The target is a WYL domain-containing protein from Chryseobacterium.

Target sequence: MKKDFYLTRYALIIKRLESSPATYSQLEDYLLNSFEFQDAGIKSYSIRTLQRDIREISDLFNLSIHNKKKGDNRYYIESRPTMEVDEYNQKQPQQEKD

Starting antibody Fv, with VH and VL each numbered sequentially: VH: QVQLQESGPGLVAPSQSLSITCTVSGFSLTDYNVNWVRQPPGKGLEWLGMIRDSGSTYYNSALKSRLSISKDNSKSQVFLKMNSLHTDDTARYYCARSDKLLLAYWGQGTTVTVSS VL: DIVLTQSPASLSASVGETVTITCRASGNVYNFLAWYQQKQGKSPQLLVYYARKLADGVPSRFSGSGSGTQYSLKINSLQPDDFGSYYCQHIFEYPLTFGGGTKLEIK

This is the structural model for those sequences.
Amino acid sequence: MKKDFYLTRYALIIKRLESSPATYSQLEDYLLNSFEFQDAGIKSYSIRTLQRDIREISDLFNLSIHNKKKGDNRYYIESRPTMEVDEYNQKQPQQEKD
Amino acid sequence: QVQLQESGPGLVAPSQSLSITCTVSGFSLTDYNVNWVRQPPGKGLEWLGMIRDSGSTYYNSALKSRLSISKDNSKSQVFLKMNSLHTDDTARYYCARSDKLLLAYWGQGTTVTVSS
Amino acid sequence: DIVLTQSPASLSASVGETVTITCRASGNVYNFLAWYQQKQGKSPQLLVYYARKLADGVPSRFSGSGSGTQYSLKINSLQPDDFGSYYCQHIFEYPLTFGGGTKLEIK
């Protein structure tokens, strides 16, 4: 198994979200159709893995990816580096199970 | 103990090919990626390419037409081949193991001089 | 390809001073950035990764900062052992290019 592949996966997630917010299904499709996933022979990507990847991206790279719980649950990169008084962080205690 | 050691020809004539072997120990090539990096005398580091644990290869864009990286997992060896050498290819050549794409373990490097 | 431009190319400083080296990327690398130290005649060593995390055994007087396209390495209270060359590298996408380097010399 590819020990360092998850870093390639993180970069791909970020690249996909640069252009527009995406649902889990859109992220899954983007990743599975990428050259990197096909070259590695990886054929699945679960929402549980996405949720873990989002936490790791935040922890390792200090980059926040949030999802809108209303509608179709699209994920997006928070473009603001500073914490504001009405911190959206207090809105993060979401269930992580699927 | 993680170790990498480069072995190369020392002196090579222009227009010929360069072959360098990186022999690794303390880890399996099926588990880690290996990078090649060179440094011309008195100059900076230049990433040449990487072979992944899977065997997939990635190359420096300017050099990719002349580079080939391969490996033999059972012999713990990674190979760099560069064709059509120029005197500008004179450099110290390093192999380095990636840890999460970070080059945490480096060989001592081997100097290759391209000269008539 | 993402190009990394380091500045200054060279720098002289005294023991005890604080110095800052910069690395500018031609595109966003999202903190997928590492710093390496290379002492004269030696192989490079990983110093900082993911823009701001210290590699094992690196003294806390080293710190990395930045985001987006602008990154810095700061060395507080320079020690004799800190003189040498410093390189940034991004790991966001292939090719995994290095910056041109900064040579730090003793004044």

All structures and outcomes described here are computational predictions, not measurements.

What does T30I in CDR1 of VH do? The mutant ranks about level with the start, which remains the working design. VH Thr30 only grazes target Met1, and isoleucine finds no lasting partner, so this position seems to contribute little. Nearby, target Asp4 trades its bond to the VH Lys100 backbone for bonds to VH Asn33 and VH Arg52.

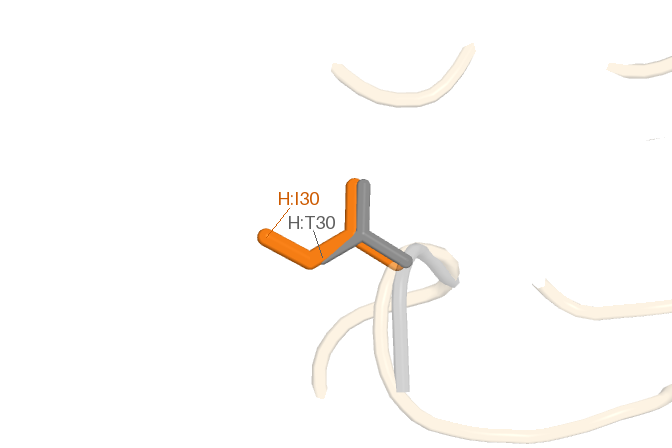
VH T30I is overlaid with the old side chain in gray and the new in orange; target residues, blue in close-ups, are too distant to appear. Here and below, any dashes link polar atoms that lie close in one sampled model; the text follows the consensus of the predictions, so the two can differ.

How does F92L in CDR3 of VL fare? It ranks far worse and is dropped. VL Phe92 lies against target Ala11, Ile14 and Lys15, whereas the leucine mutant cannot be placed reliably. The smaller side chain probably fails to cover this helix face as the flat ring does.

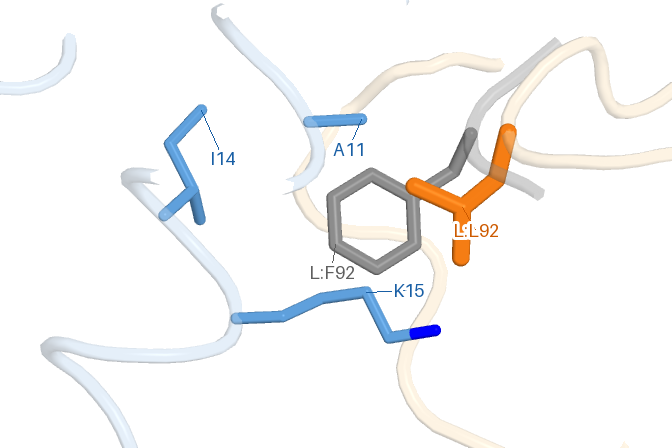
VL F92L is shown with target Ala11, Ile14 and Lys15.

What follows from Y30R in CDR1 of VL? The mutant underperforms badly in silico. VL Tyr30 rests on target Ile14 and Leu63 and hydrogen-bonds to Glu18. Arginine could in principle pair with that glutamate, but no dependable binding arrangement emerges, suggesting that opposite charge cannot replace the ring's fit.

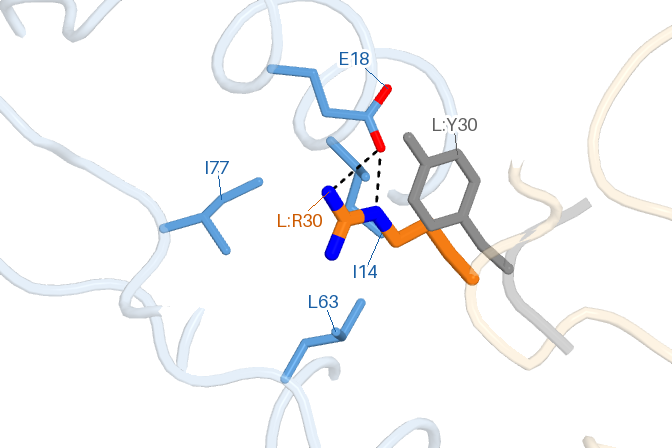
VL Y30R appears beside target Ile14, Glu18, Leu63 and Ile77.

Does K53H in CDR2 of VL make a difference? The modelled interaction is essentially unchanged, and lysine stays. VL Lys53 leans on target Leu60, while histidine hydrogen-bonds to that residue's backbone, apparently an even exchange.

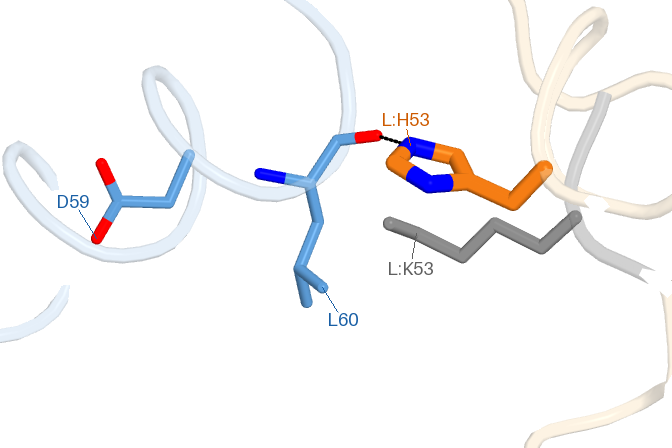
VL K53H is drawn with target Asp59 and Leu60.

What happens with K100R in CDR3 of VH? The modelled interaction gets weaker. VH Lys100 touches target Leu7 and bonds through its backbone to Asp4. Arginine keeps Leu7 and reaches target Tyr6, but that backbone bond disappears, the antibody shifts, and VH Leu101 leaves Leu7. A new bond from VH Asn33 to target Asp4 apparently cannot compensate.

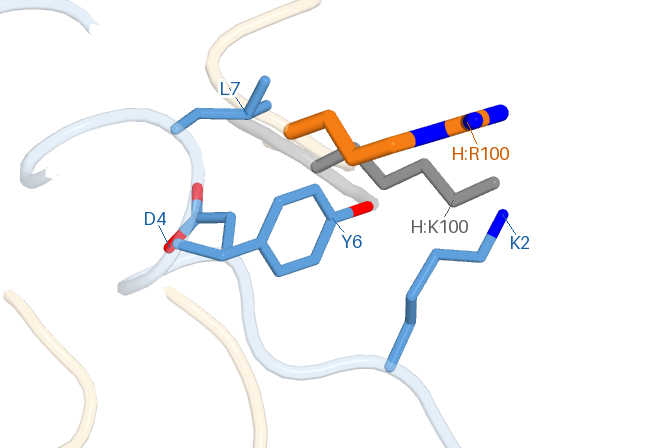
VH K100R is shown among target Lys2, Asp4, Tyr6 and Leu7.

How does VL F92W compare with the working design? It ranks much worse. The phenylalanine's contacts with target Ala11, Ile14 and Lys15 give way to an uncertain placement of the antibody. Since leucine also fares poorly, the site seems to need a particular size and shape as well as hydrophobicity.

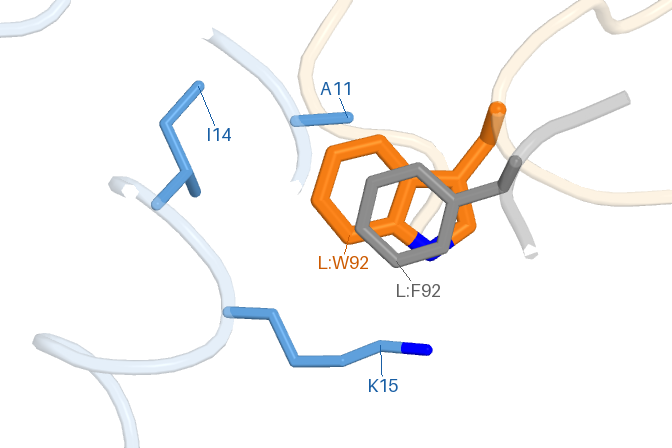
VL F92W appears with target Ala11, Ile14 and Lys15.

What is the effect of R52T in CDR2 of VL? The ranking hardly moves, so the change is not kept. VL Arg52 merely brushes target Asn62, and threonine makes no persistent contact. Target Asp4 gains bonds to VH Asn33, Arg52 and Leu101 and loses one to VH Lys100, with no clear net benefit.

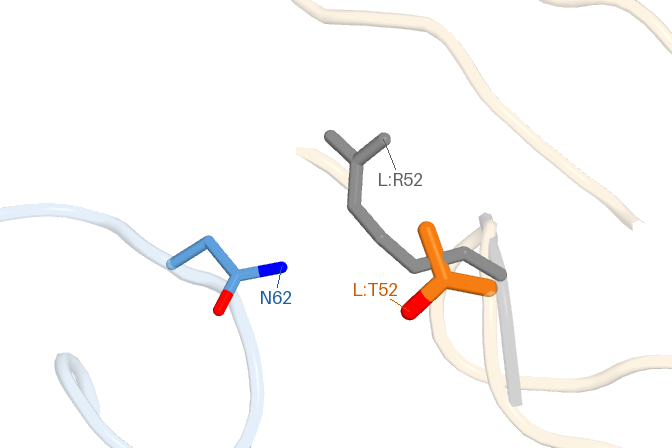
VL R52T is drawn beside target Asn62.

Where does D53Y in CDR2 of VH rank? It ranks worse than the working design. VH Asp53 hydrogen-bonds to the backbone of target Lys3, whereas tyrosine only skims target Phe5 and Ala40. The antibody moves, separating VH Leu101 from target Leu7 and VL Lys53 from target Leu60. The bulky ring may thus cost contacts well beyond its own loop.

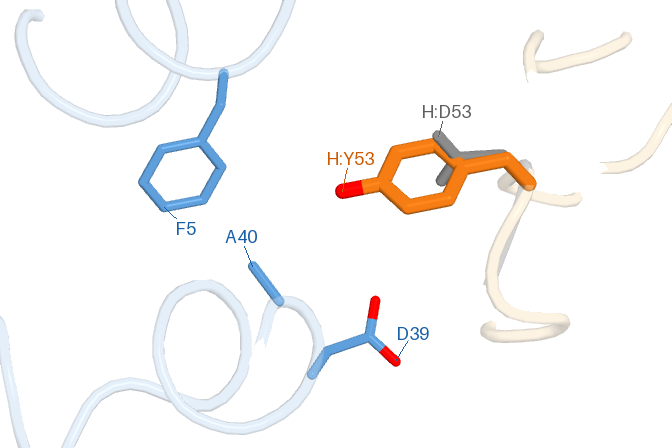
VH D53Y is overlaid near target Phe5, Asp39 and Ala40.

What does N33S in CDR1 of VH do? The mutant outperforms the start in silico and becomes the working design. VH Asn33 has only marginal contact with target Asp4, but serine hydrogen-bonds to it. The shorter side chain probably puts its hydroxyl at a comfortable distance from the carboxylate.

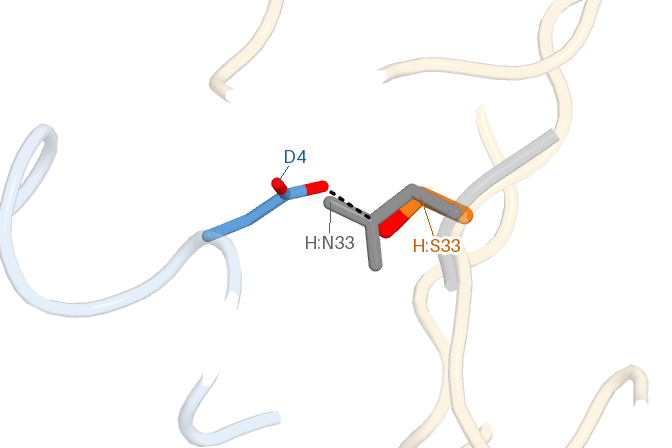
VH N33S is shown with target Asp4.

How does VL Y30D fare on this background? It ranks far worse. VL Tyr30 lies against target Ile14, Glu18 and Leu63, and with aspartate the complex has no trustworthy arrangement. A likely reason is that the short acid covers the hydrophobic residues poorly while repelling the glutamate.

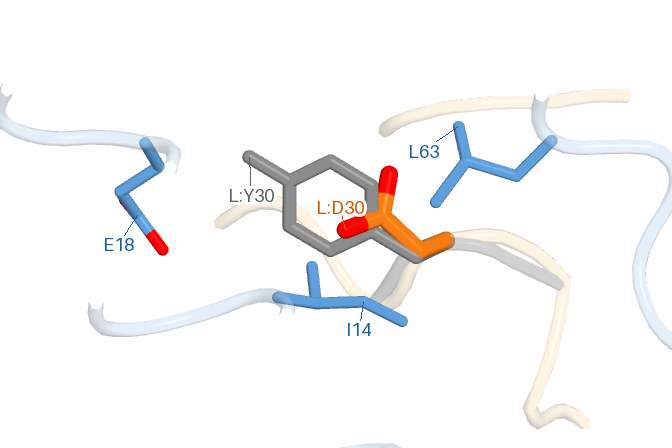
VL Y30D is laid onto the working design beside target Ile14, Glu18 and Leu63.

And what about VL Y30N? The modelled interaction weakens. Like tyrosine, asparagine touches target Ile14 and Leu63, and it hydrogen-bonds to target Glu18 and Arg80. The antibody shifts, and VL Asn28 also bonds to Glu18. A neutral side chain seems better tolerated than either charge, yet these polar bonds apparently do not match a broad aromatic surface.

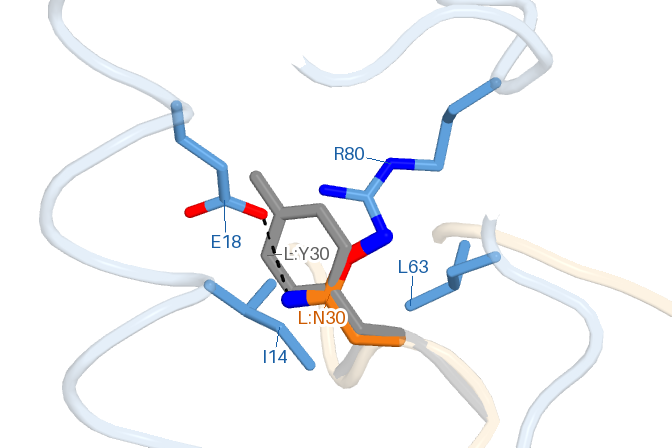
VL Y30N is overlaid with target Ile14, Glu18, Leu63 and Arg80.

What comes of N31H in CDR1 of VL? It underperforms in silico, so asparagine stays. Both side chains sit against target Phe61 and hydrogen-bond to its backbone, and the mutant adds a contact between VH Ser54 and target Lys2. These contacts do not explain the decline.

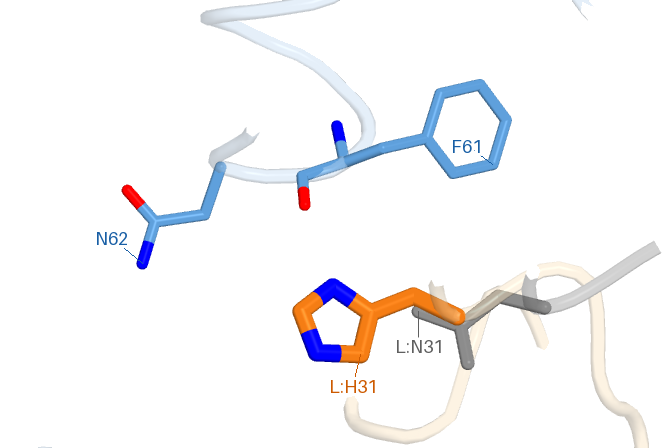
VL N31H appears next to target Phe61 and Asn62.

Does L96Y in CDR3 of VL alter the ranking? It ranks better and joins VH N33S in the working design. Neither leucine nor tyrosine touches the target consistently, so direct contacts cannot account for the gain. The antibody does settle differently, which may point to an indirect effect on how its loops sit.

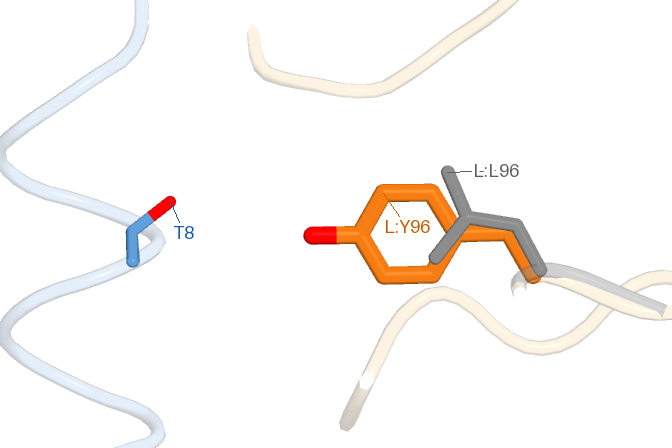
VL L96Y is overlaid near target Thr8.

What happens with E93P in the same VL loop? The mutant underperforms by a wide margin in silico. VL Glu93 forms a salt bridge with target Lys15, while the proline mutant has no reliable placement. Proline removes the charge and constrains the backbone beside VL Phe92, and either effect could be responsible.

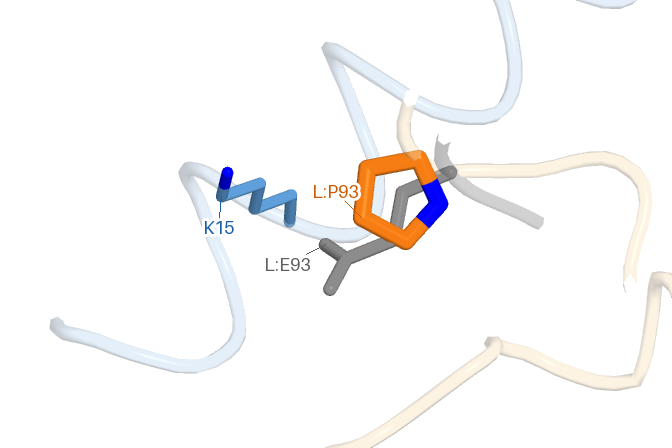
VL E93P is shown with target Lys15.

How does VH K100S compare? The modelled interaction gets stronger, and the change is carried forward. In the working design, VH Lys100 only rests against target Leu7. Serine keeps that contact and adds a backbone hydrogen bond to target Asp4. That aspartate also gains a bond from the VH Leu101 backbone and recovers one from VH Ser33 that had lapsed. VH Asp31 and target Met1 bond backbone to backbone, although VH Tyr32 leaves target Lys3. Given arginine's poorer showing, a small uncharged residue may help this loop settle around Asp4.

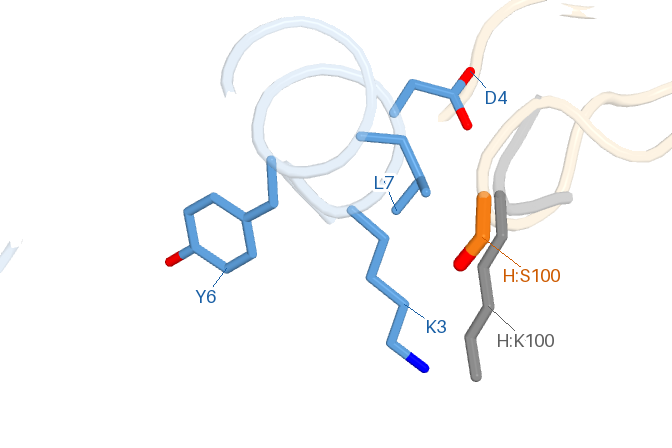
VH K100S is drawn among target Lys3, Asp4, Tyr6 and Leu7.

What is the effect of F32L in CDR1 of VL? It ranks far worse and is discarded. VL Phe32 spans target Tyr10, Ala11, Ile14 and Phe61, of which leucine reaches only Phe61. VL Asn31 also loses its hold on target Phe61, and VL Lys53 comes off target Leu60. The ring appears to anchor this whole region.

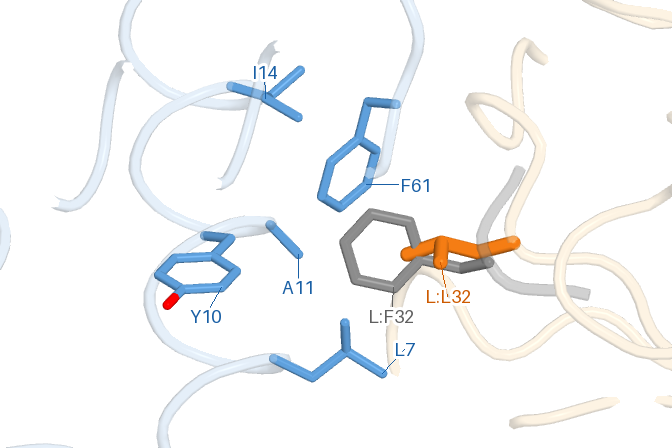
VL F32L appears with target Leu7, Tyr10, Ala11, Ile14 and Phe61.

The best design overall combines VH N33S, VH K100S and VL L96Y. It ranks far better than the start, and its interface is predicted with confidence.

Final sequence: VH: QVQLQESGPGLVAPSQSLSITCTVSGFSLTDYSVNWVRQPPGKGLEWLGMIRDSGSTYYNSALKSRLSISKDNSKSQVFLKMNSLHTDDTARYYCARSDSLLLAYWGQGTTVTVSS VL: DIVLTQSPASLSASVGETVTITCRASGNVYNFLAWYQQKQGKSPQLLVYYARKLADGVPSRFSGSGSGTQYSLKINSLQPDDFGSYYCQHIFEYPYTFGGGTKLEIK

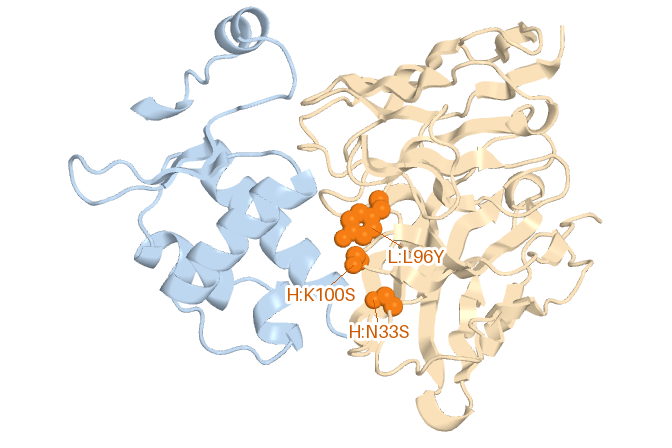
The final complex shows the target in pale blue and the antibody in pale orange, with the changed side chains as orange spheres.

Against this target, the predictions favor well-fitted aromatic rings from VL over the hydrophobic surface around target Ala11, Ile14, Phe61 and Leu63. That means phenylalanine at VL 32 and 92, and tyrosine at VL 30, where it can also bond to target Glu18. Around these rings, they favor keeping VL Glu93 opposite target Lys15 and VL Asn31 against target Phe61. Tyrosine at VL 96 also helps, apparently indirectly.

In VH, the predictions favor small polar side chains at positions 33 and 100, with Ser33 and the CDR3 backbone bonding to target Asp4 while Ser100 and Leu101 cover target Leu7. They disfavor added bulk at VH 53 or 100, charge at VL 30, histidine at VL 31, proline at VL 93, and smaller or larger substitutes for the central rings. The changes tried at VH 30, VL 52 and VL 53 make little predicted difference.